Student: The target is a DUF1659 domain-containing protein from Bacillaceae, or possibly one domain of it.

Target sequence: MAVAEKVNSRLSLVLDDGNDLMTGKALYKTKSFNNVKPEATSDQLYVIATAVAGLQERPLYNVERQDEYDITQE

Starting minibinder: SKRNLEKLQRKLVKMREYFGGLNGEAAARLAEIMLKVLELDALKQIYEDFKRRFKALKGSSDDDDDDDEDDWEDIDWDEFEDD

Every structure and outcome here is computed, and none comes from a binding measurement. What does I46M+R53V do as a first step?

Tutor: The pair is predicted to impair binding. In the binder's third helix, I46 rests against target F33 and V52, while R53 only grazes target L55, Q56 and E57. The variant has no reliable placement on the target. Flexible methionine may fit less snugly than branched isoleucine, but either mutation could be responsible. The starting sequence remains the working design.

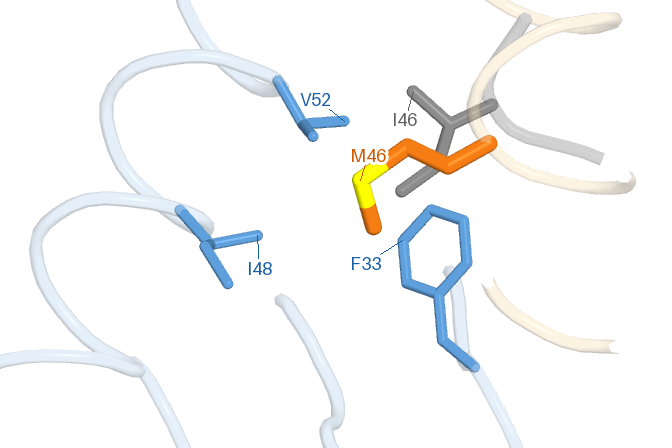
I46M beside target F33, I48 and V52, with the old side chain gray, the new one orange and target residues blue. Only one of the repeated predictions is pictured each time, with dashes for its possible hydrogen bonds; the text follows the consensus of the predictions, so the two can differ.

Student: What about L38T?

Tutor: Computed binding goes down. L38 sits in the loop between the binder's second and third helices and touches target I48. With threonine, the model cannot settle on a complex. A shorter, more polar side chain probably covers that hydrophobic residue less well, so we keep leucine.

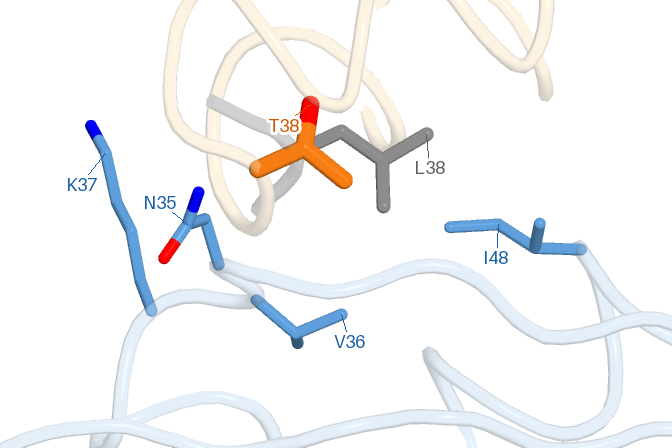
L38T with target N35, V36, K37 and I48.

Student: And V37P, next door?

Tutor: That variant is far less likely to bind, by the model, and is dropped. Binder V37 ends the second helix, touches target A40 and forms a backbone-to-backbone hydrogen bond with target K37. Proline has no amide hydrogen and restricts the backbone, so it plausibly disrupts this pairing, though its own contacts are uncertain.

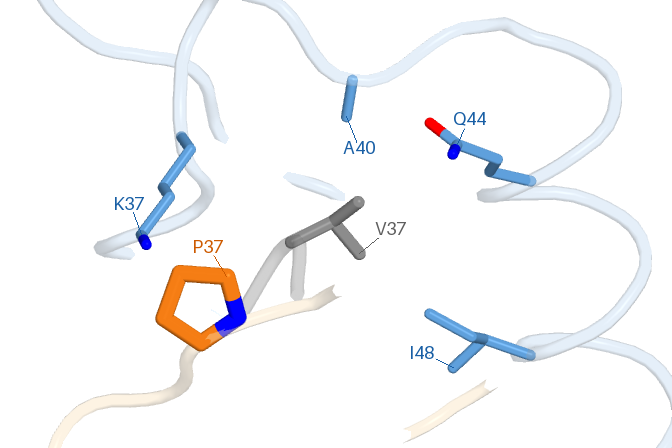
V37P laid onto the earlier design's pose, near target K37, A40, Q44 and I48.

Student: How does D41L fare?

Tutor: It is expected to be a much weaker binder. D41, early in the third helix, only brushes target N35, which hardly explains so large an effect, and the variant's position is unclear. Small polar residues often stabilize the start of a helix and can hydrogen bond to asparagine, so perhaps leucine is too bulky and greasy here. Aspartate stays.

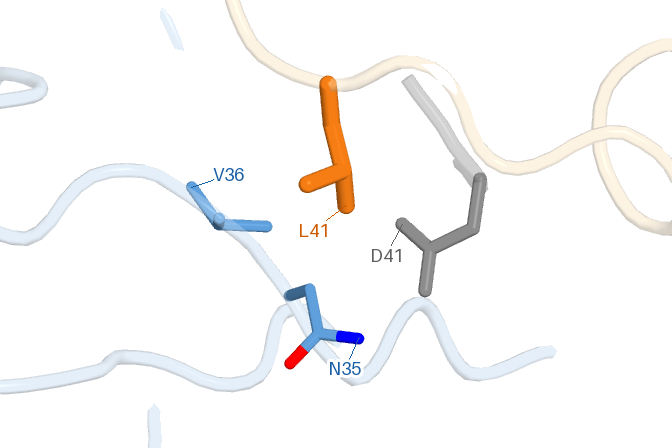
D41L laid onto the earlier design's pose, beside target N35 and V36.

Student: What happens with Q9R+G59A?

Tutor: Predicted binding is essentially unchanged. Position 9 in the binder's first helix and position 59 in a loop make no lasting contact with the target, before or after. Elsewhere, binder I33 picks up target V47, without evident benefit. Neither mutation is carried forward.

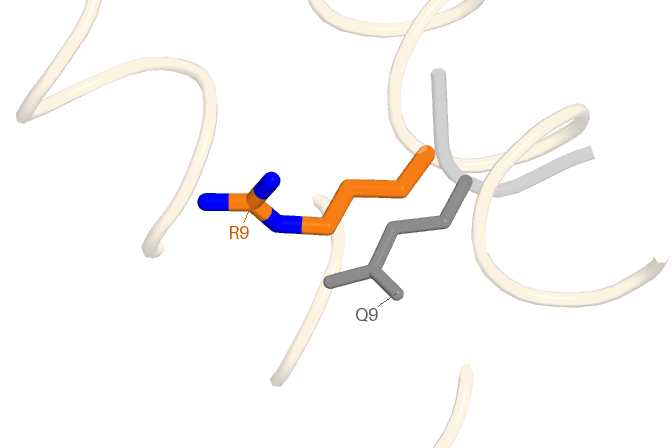
Q9R, with no target residue near enough to draw.

Student: And L38F+I46Y?

Tutor: This design is predicted to bind worse and is set aside. Both aliphatic side chains, L38 against target I48 and I46 against target F33 and V52, become aromatic rings, and no dependable complex emerges. The rings may be the wrong shape for these spaces, although the step cannot separate their effects.

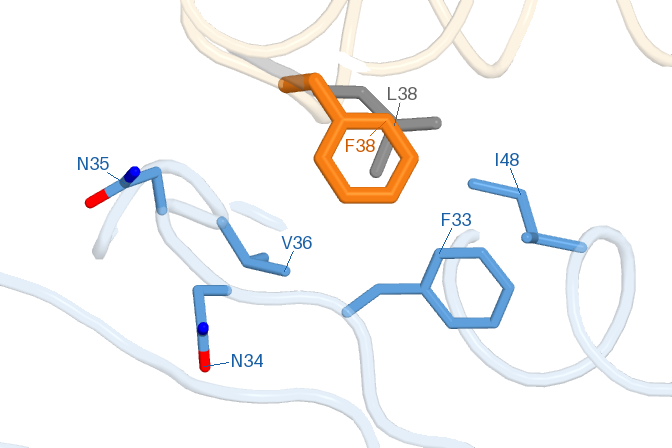
L38F among target F33, N34, N35, V36 and I48.

Student: What does E39L do?

Tutor: Computed binding falls sharply. E39, in the binder's connecting loop, pairs its backbone with that of target N35 and lies against target N35 and K37. Leucine could in principle keep the backbone bond, yet the model finds no convincing arrangement. That suggests the side chain matters too, with acidic glutamate suiting a neighboring asparagine and lysine better. We keep E39.

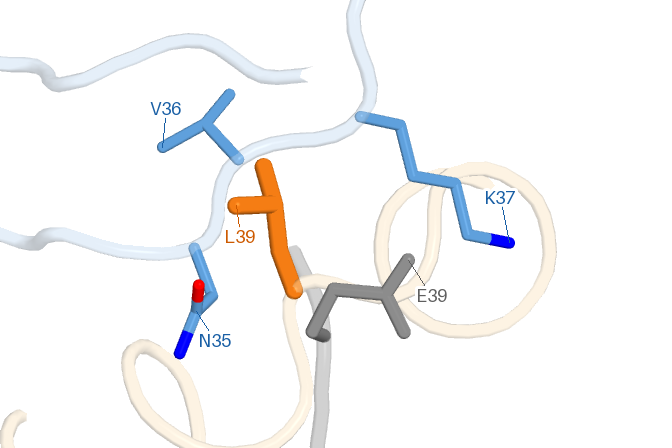
E39L laid onto the earlier design's pose, with target N35, V36 and K37.

Student: How about E73N?

Tutor: The variant is about as likely to bind, by the model. Position 73 lies in the binder's acidic tail, where neither residue keeps in touch with the target, so removing this charge seems unimportant. The working design stays as it is.

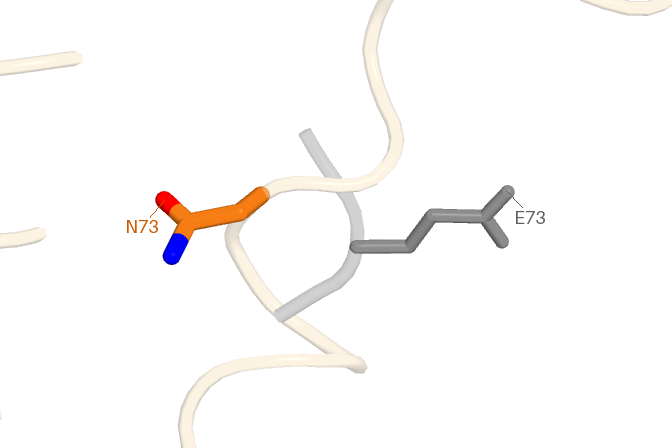
E73N, with no target residue within drawing range.

Student: What comes of Q45F?

Tutor: A weaker binder is expected. Q45, in the third helix, lies against target F33. Another aromatic ring might seem a natural partner, but the variant's docking becomes uncertain. F33 belongs to a strand, whose exposed backbone may prefer a slim neighbor able to donate hydrogen bonds. Glutamine stays.

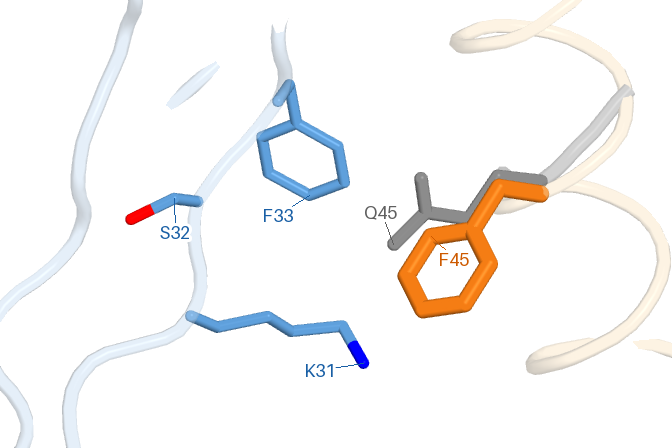
Q45F next to target K31, S32 and F33.

Student: And R53K?

Tutor: Computed binding holds roughly steady. Arginine only skims target L55, Q56 and E57, while lysine settles against L55. Both are long and positively charged, which may make them interchangeable at this edge of the site. The mutation is not adopted.

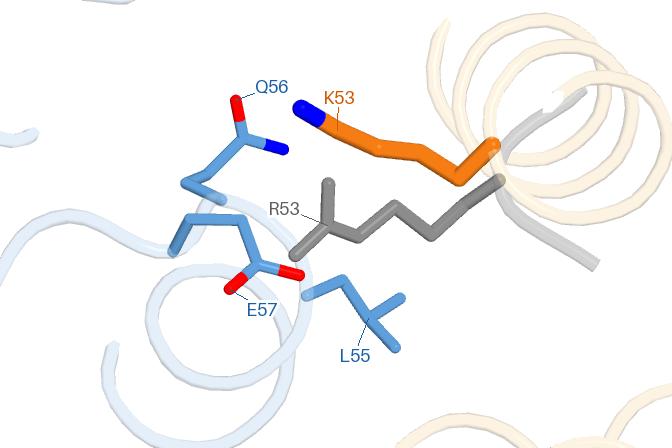
R53K near target L55, Q56 and E57.

Student: What is the effect of A42F?

Tutor: It is predicted to impair binding severely. Binder A42, in the third helix, touches target F33 with just a methyl group. Phenylalanine leaves no trustworthy complex, probably because the helix lies too close to the target strand to admit a ring. Alanine is retained.

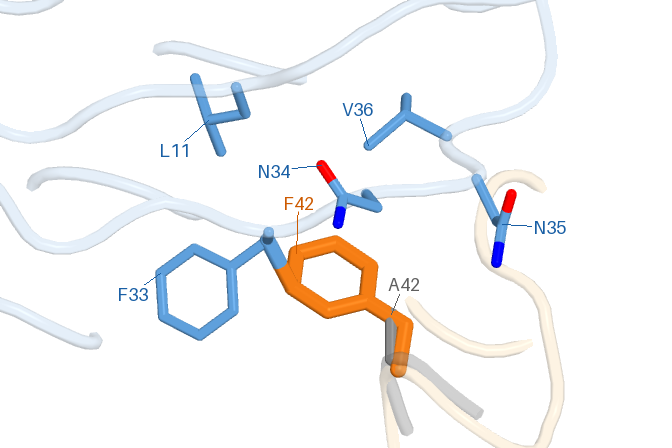
A42F with target L11, F33, N34, N35 and V36.

Student: What about D49I?

Tutor: This one is predicted to bind better. Aspartate, in the third helix, makes only glancing contact with target K31, whereas isoleucine reaches target F33 and L55. Replacing a poorly engaged charge with a hydrophobic side chain apparently extends the nonpolar contact surface. D49I joins the working design.

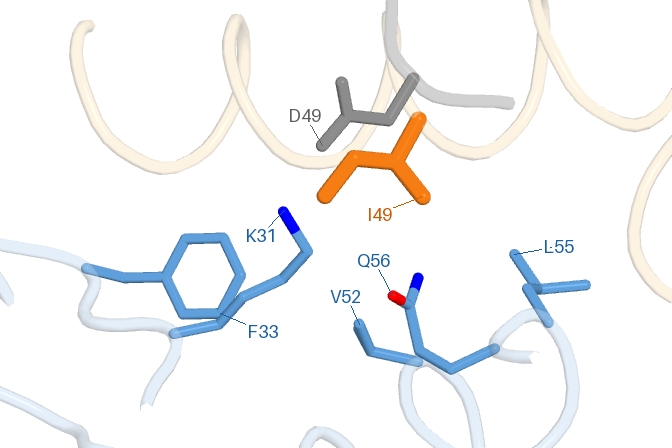
D49I amid target K31, F33, V52, L55 and Q56.

Student: On that background, how does M34L+E39L do?

Tutor: It is much less likely to bind than the working design, by the model, and both mutations are discarded. M34 in the second helix normally touches target I48, and E39 meets target N35 and K37, but the variant cannot be placed with confidence. E39L was already very damaging alone, so we learn little about M34L.

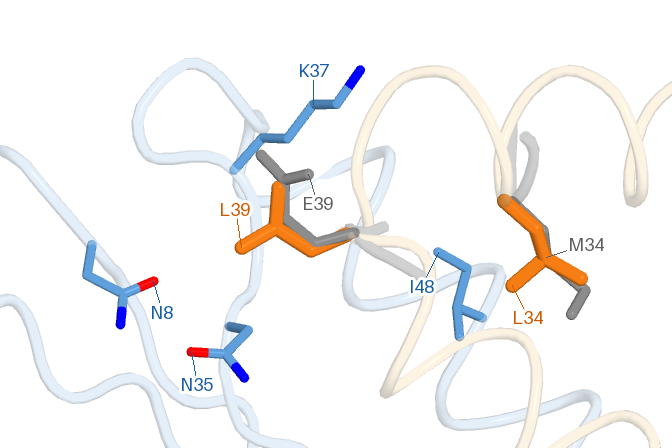
M34L+E39L with target N8, N35, K37 and I48.

Student: And L38A+F50K?

Tutor: Computed binding drops steeply, so neither is kept. In the working design, L38 touches target V36 and I48, and F50 in the third helix touches target V52 and L55. Alanine removes most of one hydrophobic side chain, and lysine brings a charge to the other site. Either could explain why no clear binding arrangement survives.

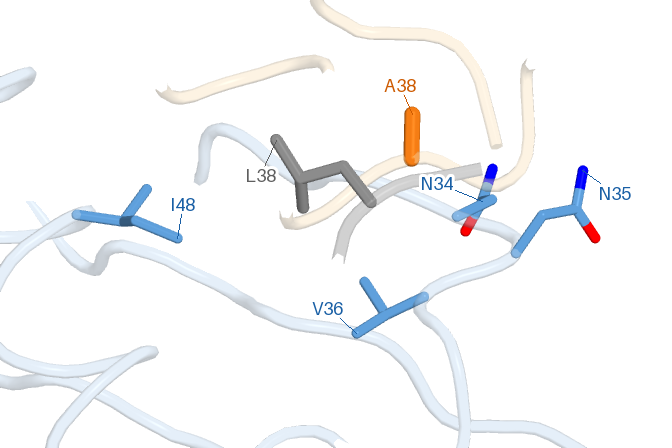
L38A beside target N34, N35, V36 and I48.

Student: What does V37W+I46M give?

Tutor: The model expects a far weaker binder, with no well-defined position on the target. Binder V37 now fits against target A40 and Q44 while pairing with the backbone of target K37, and tryptophan may crowd that spot. I46M also alters the contact with target F33 and V52, so the blame cannot be assigned. The working design stands.

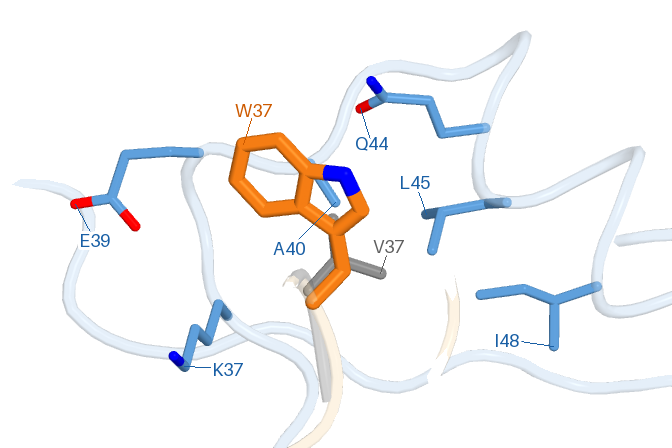
V37W with target K37, E39, A40, Q44, L45 and I48.

Student: How about reversing a charge with K36D?

Tutor: It makes little difference to predicted binding. Position 36, in the binder's second helix, hydrogen bonds to target K37 through its backbone, and aspartate preserves that bond. This probably explains why the charge matters so little. Lysine stays.

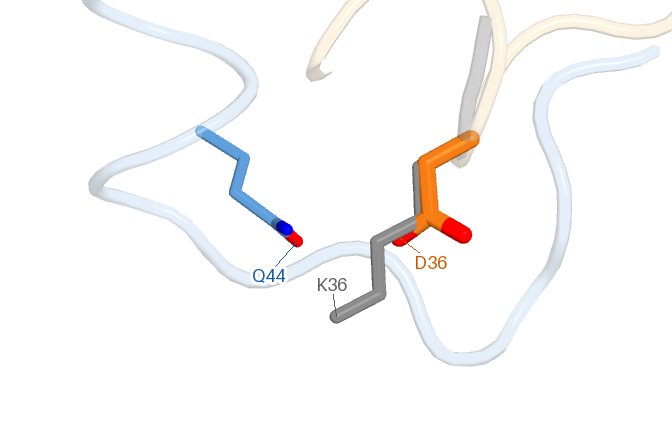
K36D near target Q44.

Student: What happens with F19L+D41S?

Tutor: Computed binding goes up substantially, and both mutations enter the working design. In the first helix, L19 touches target L55 as phenylalanine did. D41 by now leans on target N35 and hydrogen bonds to it, and serine keeps the bond with less contact. Elsewhere, binder R16 gains contact with target L55 and a hydrogen bond to the backbone of target A51, while binder Q45 bonds to the backbone of target S32. Binder V37 loses target Q44, and binder F50 loses target V52. The smaller side chains may let the helices reseat, but neither mutation can be credited alone.

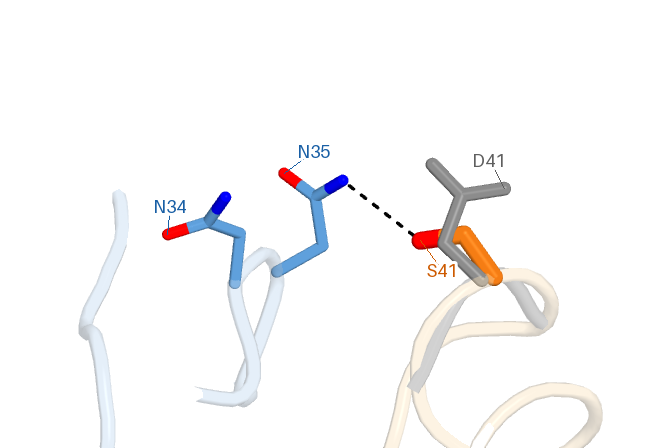
D41S next to target N34 and N35.

Student: And V37A+Q45E?

Tutor: The pair is predicted to bind worse and is not kept. A37 retains the backbone pairing with target K37 but trades target A40 for Q44. E45 still touches target F33 but loses the bond to the backbone of target S32, perhaps because glutamate lacks glutamine's hydrogen donor. Binder R16 also loses its bond to target A51 and its contact with L55, and binder L30 leaves target V47. New contacts, from the backbone of binder L35 to target K37 and from binder F50 to target A51 and V52, apparently do not compensate. Either mutation may drive the shift.

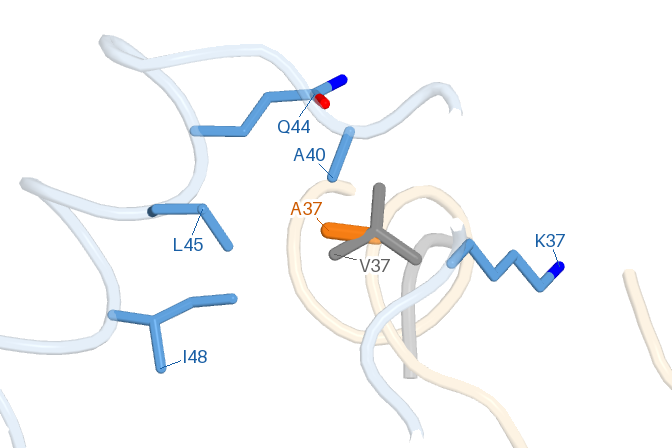
V37A with target K37, A40, Q44, L45 and I48.

Student: Which design comes out best overall?

Tutor: The one carrying F19L+D41S+D49I. It is predicted to bind far better than the starting design, and its interface is modelled with confidence.

Final sequence: SKRNLEKLQRKLVKMREYLGGLNGEAAARLAEIMLKVLELSALKQIYEIFKRRFKALKGSSDDDDDDDEDDWEDIDWDEFEDD

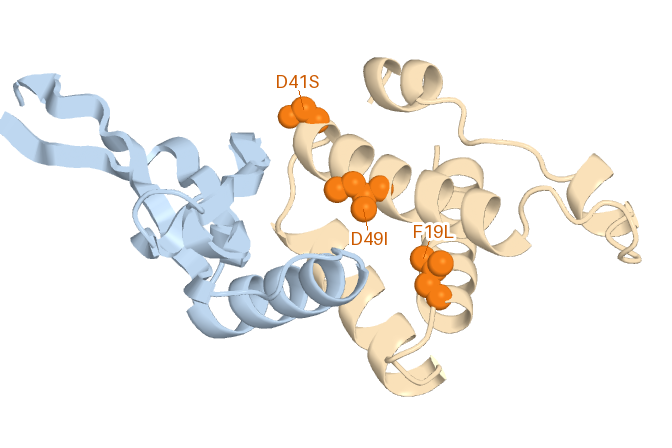
The final complex, with the target pale blue, the binder pale orange and side chains that differ from the start as orange spheres.

Student: So what does this target want from a binder?

Tutor: The predictions favor hydrophobic cover for the target's helical V47, I48, A51, V52 and L55, and for F33 on its strand. Binder L30, I33, M34 and L38 gather around target I48, binder I46 and I49 meet target F33, and binder L19 and F50 meet target L55. Medium-sized aliphatic side chains supply most of this, with isoleucine preferred over aspartate at 49.

Around that patch, they favor hydrogen bonds. The binder's backbone at 36, 37 and 39 engages target K37 and N35, with valine at 37 and glutamate at 39 the best residues tried. A small polar residue at 41 suits target N35. Binder Q45, R16 and R53 reach the backbones of target S32, A51 and L55 respectively, although lysine did about as well at 53 in the starting design.

The predictions argue against proline at binder position 37, threonine at 38, leucine at 39 or 41, and phenylalanine at 42 or 45. Replacements at 46 and 50 fared poorly too, but only alongside other mutations. The changes tried at 9, 36, 59 and 73 offer little. Added hydrophobicity is favored where it meets a nonpolar surface and has room to fit.